Engineer: How can a binder fit a surface that mixes greasy helical side chains with charged groups and exposed backbone? That is the problem on UPF0102 protein DCO72_05935, from Oscillospiraceae.

The target is: MTKHEKGALGEIAVAYYLEALGYEILCRNFRIRGGEIDIIAIKGETLCFVEVKTRRLGTAVSGVEAVDRRKQFLIIRASYAYCEKYQIIEENWYFRYDIAEVTTWNDRIIDIDYLENAFDESGFHDDSQKFF

The starting 65-residue minibinder is: MRKERVRSRSVAEILYEFLSLENGGDGPILRNIINFFEFLLDNGDVSDETRSRVIEIIRELKEEL

Predicted structure:
Amino acid sequence: MTKHEKGALGEIAVAYYLEALGYEILCRNFRIRGGEIDIIAIKGETLCFVEVKTRRLGTAVSGVEAVDRRKQFLIIRASYAYCEKYQIIEENWYFRYDIAEVTTWNDRIIDIDYLENAFDESGFHDDSQKFF
Amino acid sequence: MRKERVRSRSVAEILYEFLSLENGGDGPILRNIINFFEFLLDNGDVSDETRSRVIEIIRELKEEL
């Protein structure tokens, strides 16, 4: 299975997993210059921006540590671009940044670990002051 | 000023986009996902609502094979 196919497998699986949990999928692979969000989903009044990480069983990197501060910054920036594009009023929604960790073995999914509220904007403002 | 919910997409629409982009059969991908969800039903600790949704998802995926 190619790297592209493994990435697509993980994202599709997480999208179905979120649907199983009662989420509605709004967008997949939302892109701006310099940023991308793998899945955007909604449940109740919560708008979730989801990063999907697919890895083989036995790798040392996990969860929040797999998404470094630069990637978090780009995801947060892309979330604001999404809201601007679709005229979403942020005060009407609870924003959440989630990480879905998909574990594979022999190219088969063996686990999905879904990390709600994996990061927030607190890591954002040290870098963003120069460009706001 | 928008007070409305954002537009939603079904997971089936997402799968269709994936199939269009890859331009080929995705039986191994669908079977992989089906196998995981069947495992989740047999071994997972999920609510009755989640269980019902997983059963329906498996049915939908099997229709695509």
């Amino acid at each position: 299975m190619t790297k592209h196919e493994k990435g697509a497998l993980g994202e599709i699986a997480v999208a179905y997993y979120l649907e199983a949990l009662g989420y509605e999928i709004l967008c997949r692979n939302f892109r701006i210059r310099g940023g991308e969000i793998d899945i955007i989903a909604i449940k109740g009044e919560t708008l979730c921006f989801v990063e999907v990480k697919t890895r083989r069983l036995g790798t040392a990197v996990s969860g929040v540590e797999a998404v470094d501060r630069r990637k978090q910054f780009l995801i947060i920036r892309a979330s604001y671009a999404y809201c601007e594009k679709y005229q979403i009023i942020e005060e009407n929604w609870y924003f959440r940044y989630d990480i879905a960790e998909v574990t594979t073995w022999n190219d088969r999914i063996i686990d999905i670990d879904y990390l709600e509220n994996a990061f927030d904007e607190s890591g954002f403002h040290d870098d963003s002051q120069k460009f706001f | 000023m928008r007070k409305e919910r954002v537009r939603s997409r079904s997971v089936a629409e997402i799968l269709y986009e994936f199939l269009s982009l890859e331009n080929g059969g995705d039986g191994p991908i669908l079977r992989n996902i089906i196998n995981f969800f069947e495992f989740l039903l047999d071994n997972g600790d999920v609510s009755d609502e989640t269980r019902s949704r997983v059963i329906e998802i498996i049915r939908e995926l099997k229709e695509e094979l």

Analyst: Every structure and binding effect here is computed, not measured. Each mutant is built from, and compared with, the best design so far, called the reference.

Engineer: Is I57->V in the binder's third helix a gain-of-affinity mutation?

Analyst: No, it reduces predicted affinity. I57 rests against target Y16, E19 and A20, while the mutant has no reliably modelled pose. Valine, one carbon smaller, may not reach across that patch.

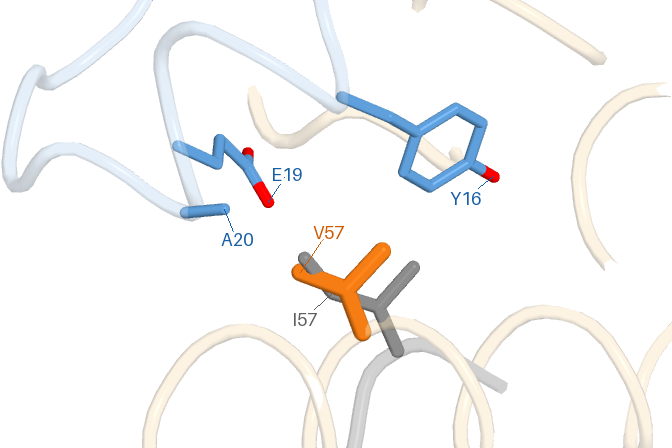
I57->V is shown near target Y16, E19 and A20, with the old side chain gray, the new one orange and target residues blue. Each close-up shows one of several predicted models, with close polar atoms joined by dashes; only those that persist from model to model count as bonds in the text.

Engineer: Is binding better after R2->T, near the binder's N-terminus?

Analyst: Not better; it is predicted to be about the same, so R2 stays. Arginine has no lasting target contact, and threonine only grazes target N92.

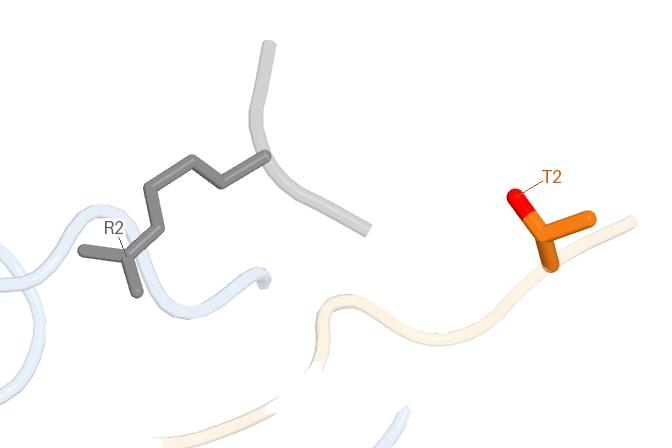
R2->T is shown with the old binder laid onto the new pose and no target residue close enough to draw.

Engineer: How does R53->Y in the third helix change binding?

Analyst: It sharply erodes predicted binding. R53 lies against target A20 and G22 and hydrogen-bonds to the A20 backbone. The mutant cannot be placed with confidence; perhaps a rigid ring fits poorly where a flexible chain sits.

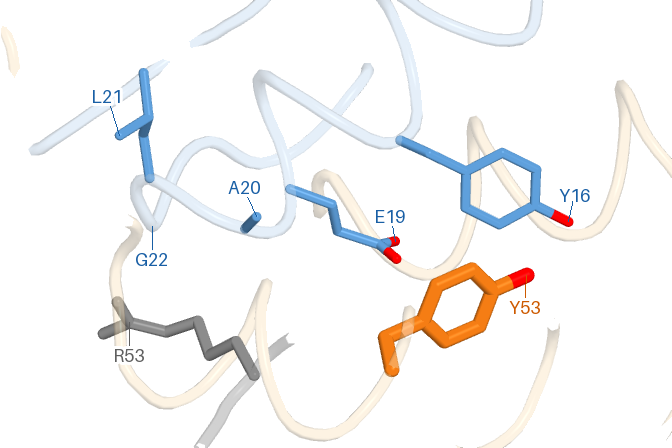
R53->Y is laid onto the earlier pose near target A20, L21 and G22.

Engineer: Does I33->L in the second helix strengthen or weaken the complex?

Analyst: It strengthens the modelled complex and becomes the reference. Isoleucine touches target L9, I12 and A13; leucine keeps L9 and A13. Elsewhere, binder E4 gains hydrogen bonds to target N92, W93 and the I89 backbone. Leucine's branching may fit better, though those distant bonds could also contribute.

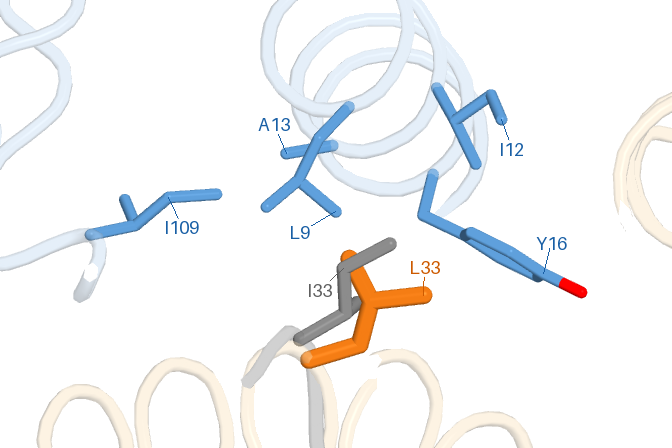
I33->L is shown among target L9, I12, A13, Y16 and I109.

Engineer: What would you expect from R9->S, in the loop before the first helix?

Analyst: Expect roughly unchanged binding, so R9 stays. Its backbone hydrogen bond to target I25 disappears, as do binder E4's bonds to target I89 and N92. Apparently these count for little.

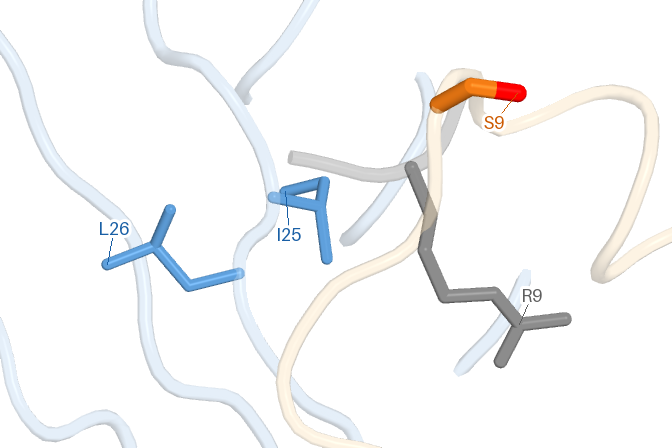
R9->S is shown beside target I25 and L26.

Engineer: Does F18->W in the first helix gain affinity?

Analyst: No, computed affinity falls. Phenylalanine contacts target A8 and I12, and tryptophan adds L9. The contacts don't explain the loss, though the larger ring may sit awkwardly.

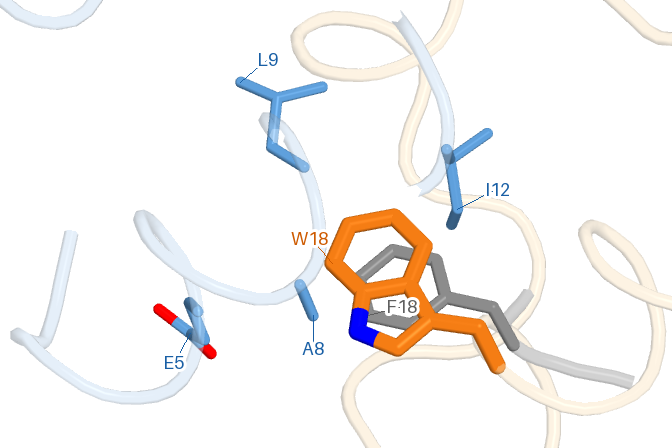
F18->W is shown with target E5, A8, L9 and I12.

Engineer: Is binding better after L15->M in that same helix, or not?

Analyst: It's predicted to be worse. Both side chains meet target I12 and Y16, with small contact shifts near the binder's N-terminus. Flexible methionine may cost more to hold in place.

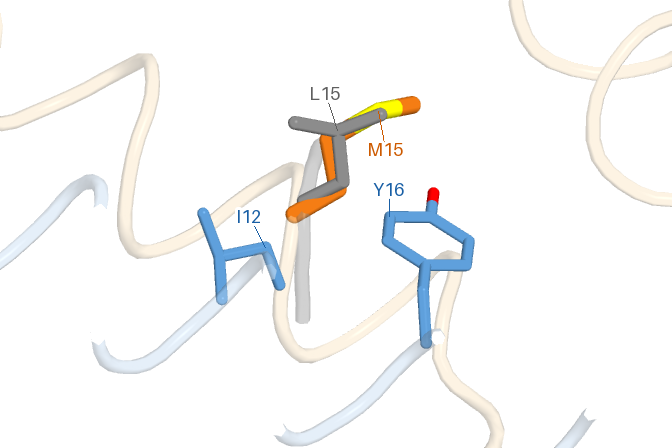
L15->M is shown against target I12 and Y16.

Engineer: Explain briefly how R2->K changes binding.

Analyst: It leaves predicted binding about as is and isn't kept. Where arginine only brushes target N92, lysine makes a backbone hydrogen bond with it, evidently to little effect.

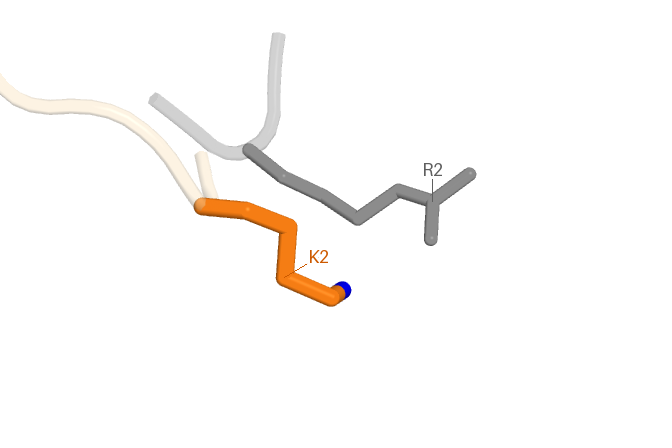
R2->K is shown with no target residue near enough to draw.

Engineer: Does S10->R, just before the first helix, strengthen or weaken the complex?

Analyst: Neither, by the prediction, so S10 stays. Neither residue holds a steady target contact. Binder V11 picks up target I25, while binder E4 loses its bond to target N92.

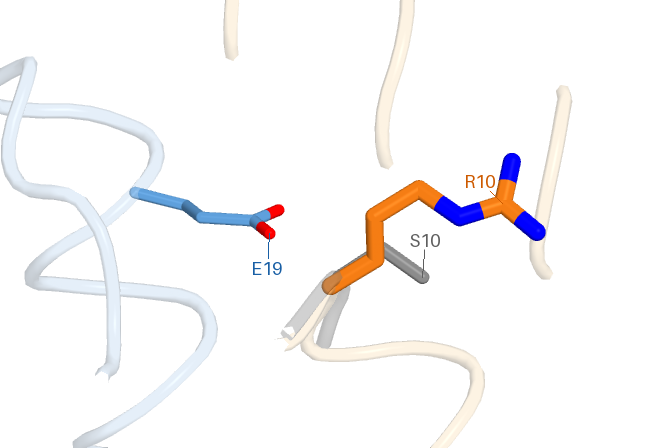
S10->R is shown near target E19.

Engineer: What would you expect from V11->R in the first helix?

Analyst: Expect much weaker binding. Valine nestles against target A15, Y16 and E19. Arginine trades that for a salt bridge with E19, and binder E4's hydrogen bonds vanish too. The charge pair seems a poor replacement for compact nonpolar packing.

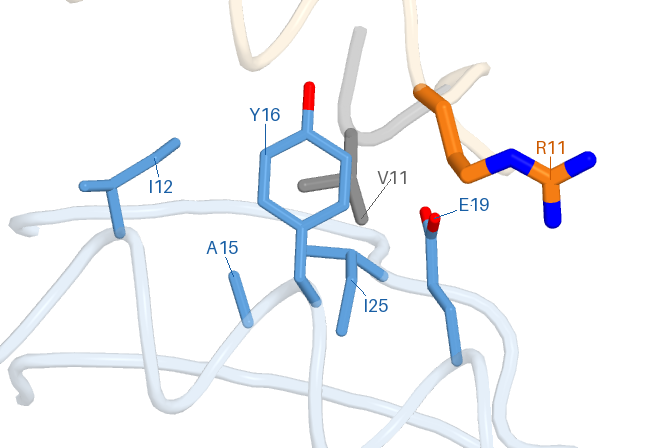
V11->R is shown among target I12, A15, Y16, E19 and I25.

Engineer: Is N32->D in the second helix a gain-of-affinity mutation?

Analyst: No, predicted affinity drops steeply. Asparagine touches target L9 and R108 and hydrogen-bonds to the backbone of D107 and I109. Aspartate gains a salt bridge with R108 but loses L9 and those bonds, probably because it cannot donate hydrogens to backbone carbonyls.

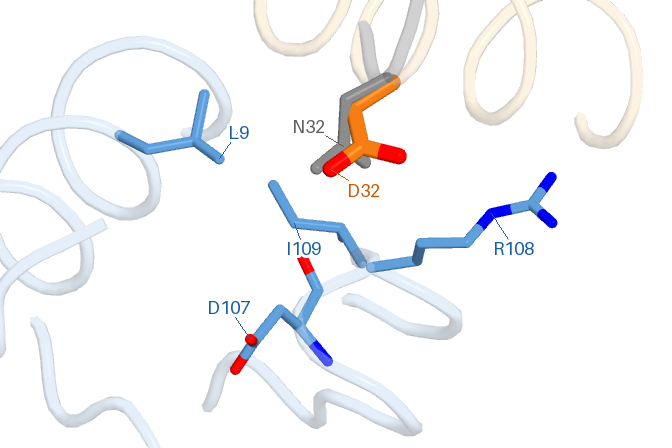
N32->D is shown with target L9, D107, R108 and I109.

Engineer: Is binding better after R53->S?

Analyst: No, it's computed to be worse. In this reference arginine spans target A20 and G22, whereas serine reaches only A20. Together with the tyrosine mutant, that suggests both length and flexibility matter.

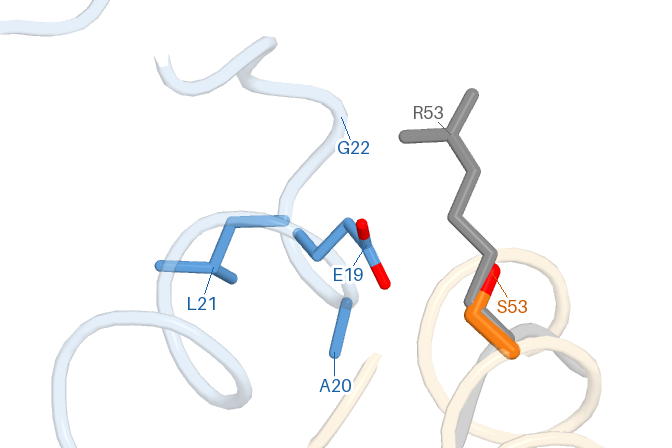
R53->S is shown beside target E19, A20, L21 and G22.

Engineer: How does L33->K change binding?

Analyst: It severely erodes predicted binding. Leucine sits against target L9 and A13, but with lysine no dependable pose emerges. Burying a charge on this nonpolar patch is likely costly.

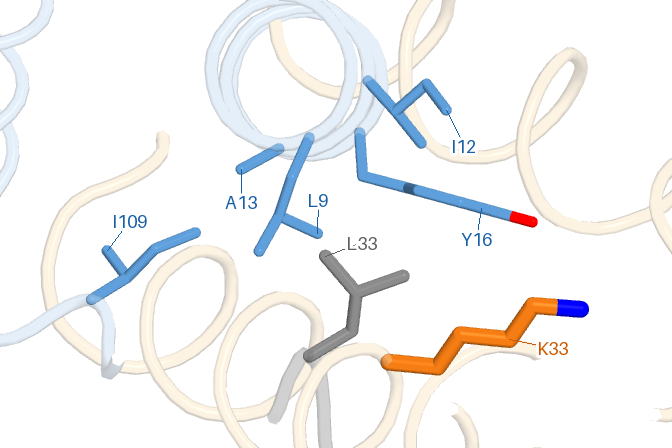
L33->K is laid onto the earlier pose among target L9, I12, A13, Y16 and I109.

Engineer: Does I14->Y in the first helix strengthen or weaken the complex?

Analyst: It strengthens the predicted complex, and Y14 joins L33 in the reference. Isoleucine touches target I25 and R28, tyrosine only R28, while binder F18 gains target E5 and L9. An aromatic face may suit arginine, and binder E60 no longer lies near the like-charged target E19, which could also help.

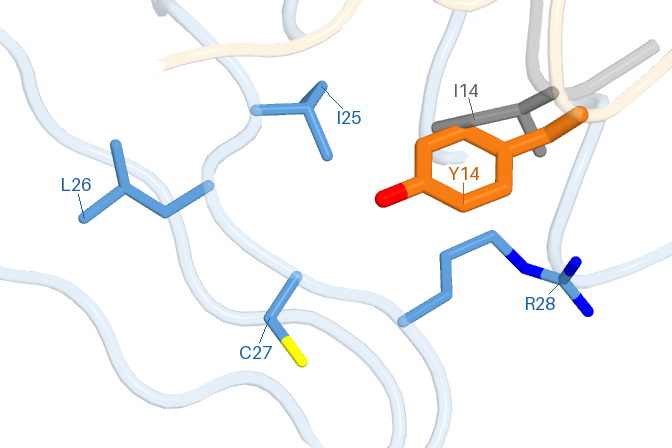
I14->Y is shown along target I25, L26, C27 and R28.

Engineer: What would you expect from E22->Y, in the loop after the first helix?

Analyst: Expect much stronger binding; this mutant becomes the reference. Glutamate puts negative charge against target E5. Tyrosine keeps that contact and adds target M1, while binder I29 gains target L9. Relieved repulsion and added packing plausibly both contribute.

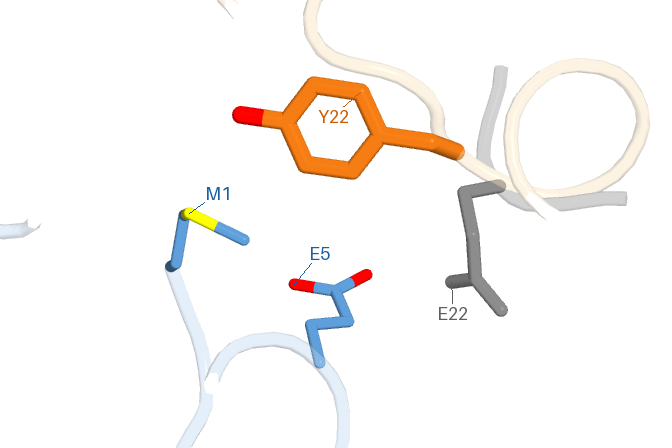
E22->Y is shown with target M1 and E5.

Engineer: Does L33->Q gain affinity?

Analyst: No, modelled affinity falls a long way. Leucine's contacts with target L9 and A13 give way to an uncertain pose. As with lysine, a polar tip seems unwelcome here, even uncharged.

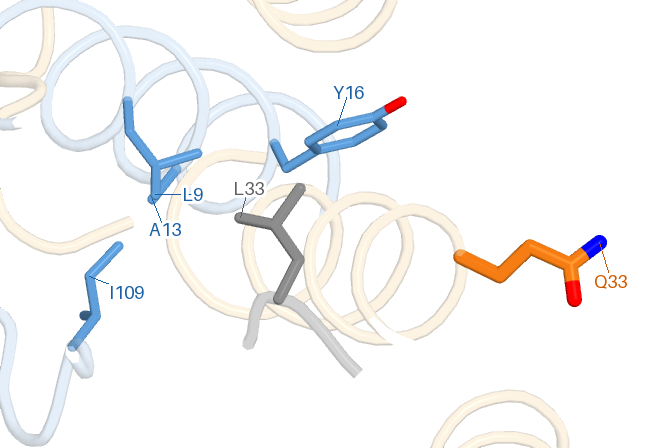
L33->Q is laid onto the earlier pose near target L9, A13, Y16 and I109.

Engineer: Is binding better after F18->Y, or not?

Analyst: It's worse in the prediction, so F18 stays. Phenylalanine now covers target E5, A8, L9 and I12. Tyrosine hydrogen-bonds to the E5 backbone but keeps only the A8 and I12 packing, and binder I29 loses target M1. Given the tryptophan result too, this spot seems sized for a plain phenyl ring.

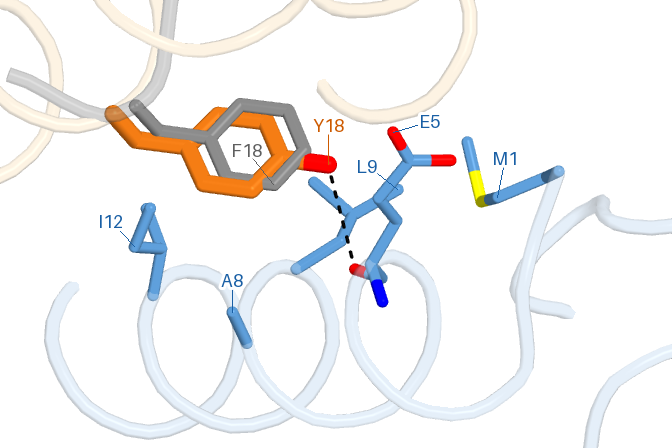
F18->Y is shown with target M1, E5, A8, L9 and I12.

Engineer: Which design comes out best overall?

Analyst: The one carrying I33->L, I14->Y and E22->Y. It is predicted to bind far better than the start, with a confidently modelled interface.

Its sequence is: MRKERVRSRSVAEYLYEFLSLYNGGDGPILRNLINFFEFLLDNGDVSDETRSRVIEIIRELKEEL

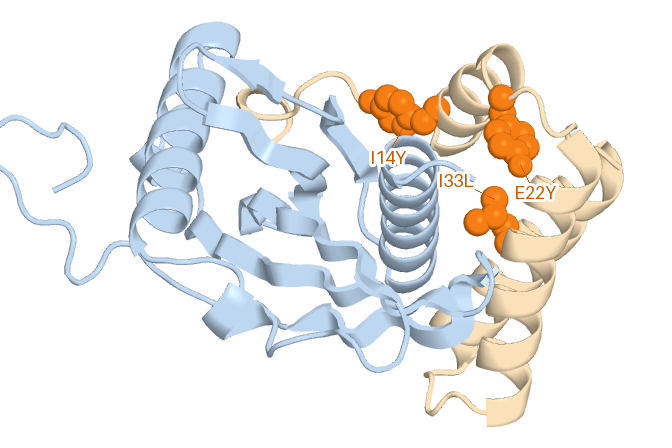
The final complex is shown with the target pale blue, the binder pale orange and the side chains changed from the start as orange spheres.

Engineer: So what does this target want from a binder?

Analyst: The predictions favor closely fitted nonpolar side chains along the target's helical face from A8 to A20: binder V11, L15, F18, L33 and I57. Binder F36 on target residues I109 to I112, and binder F37 and L61 on target Y16, extend the interface, though no mutant tests them.

Around that core, they favor tyrosine at binder 14, which in the final model lies against target R28 and hydrogen-bonds to its backbone, and tyrosine at binder 22 beside target M1 and E5. They also favor binder N32's amide for the backbone of target D107 and I109, and the long, flexible binder R53 over target A20 and G22. The mutations at binder 2, 9 and 10 matter little.

They disfavor an acid beside target E5, polar groups at binder 33, a larger ring at 18, methionine at 15 and shorter side chains at 53 or 57. They also argue against trading snug packing or backbone hydrogen bonds for a salt bridge.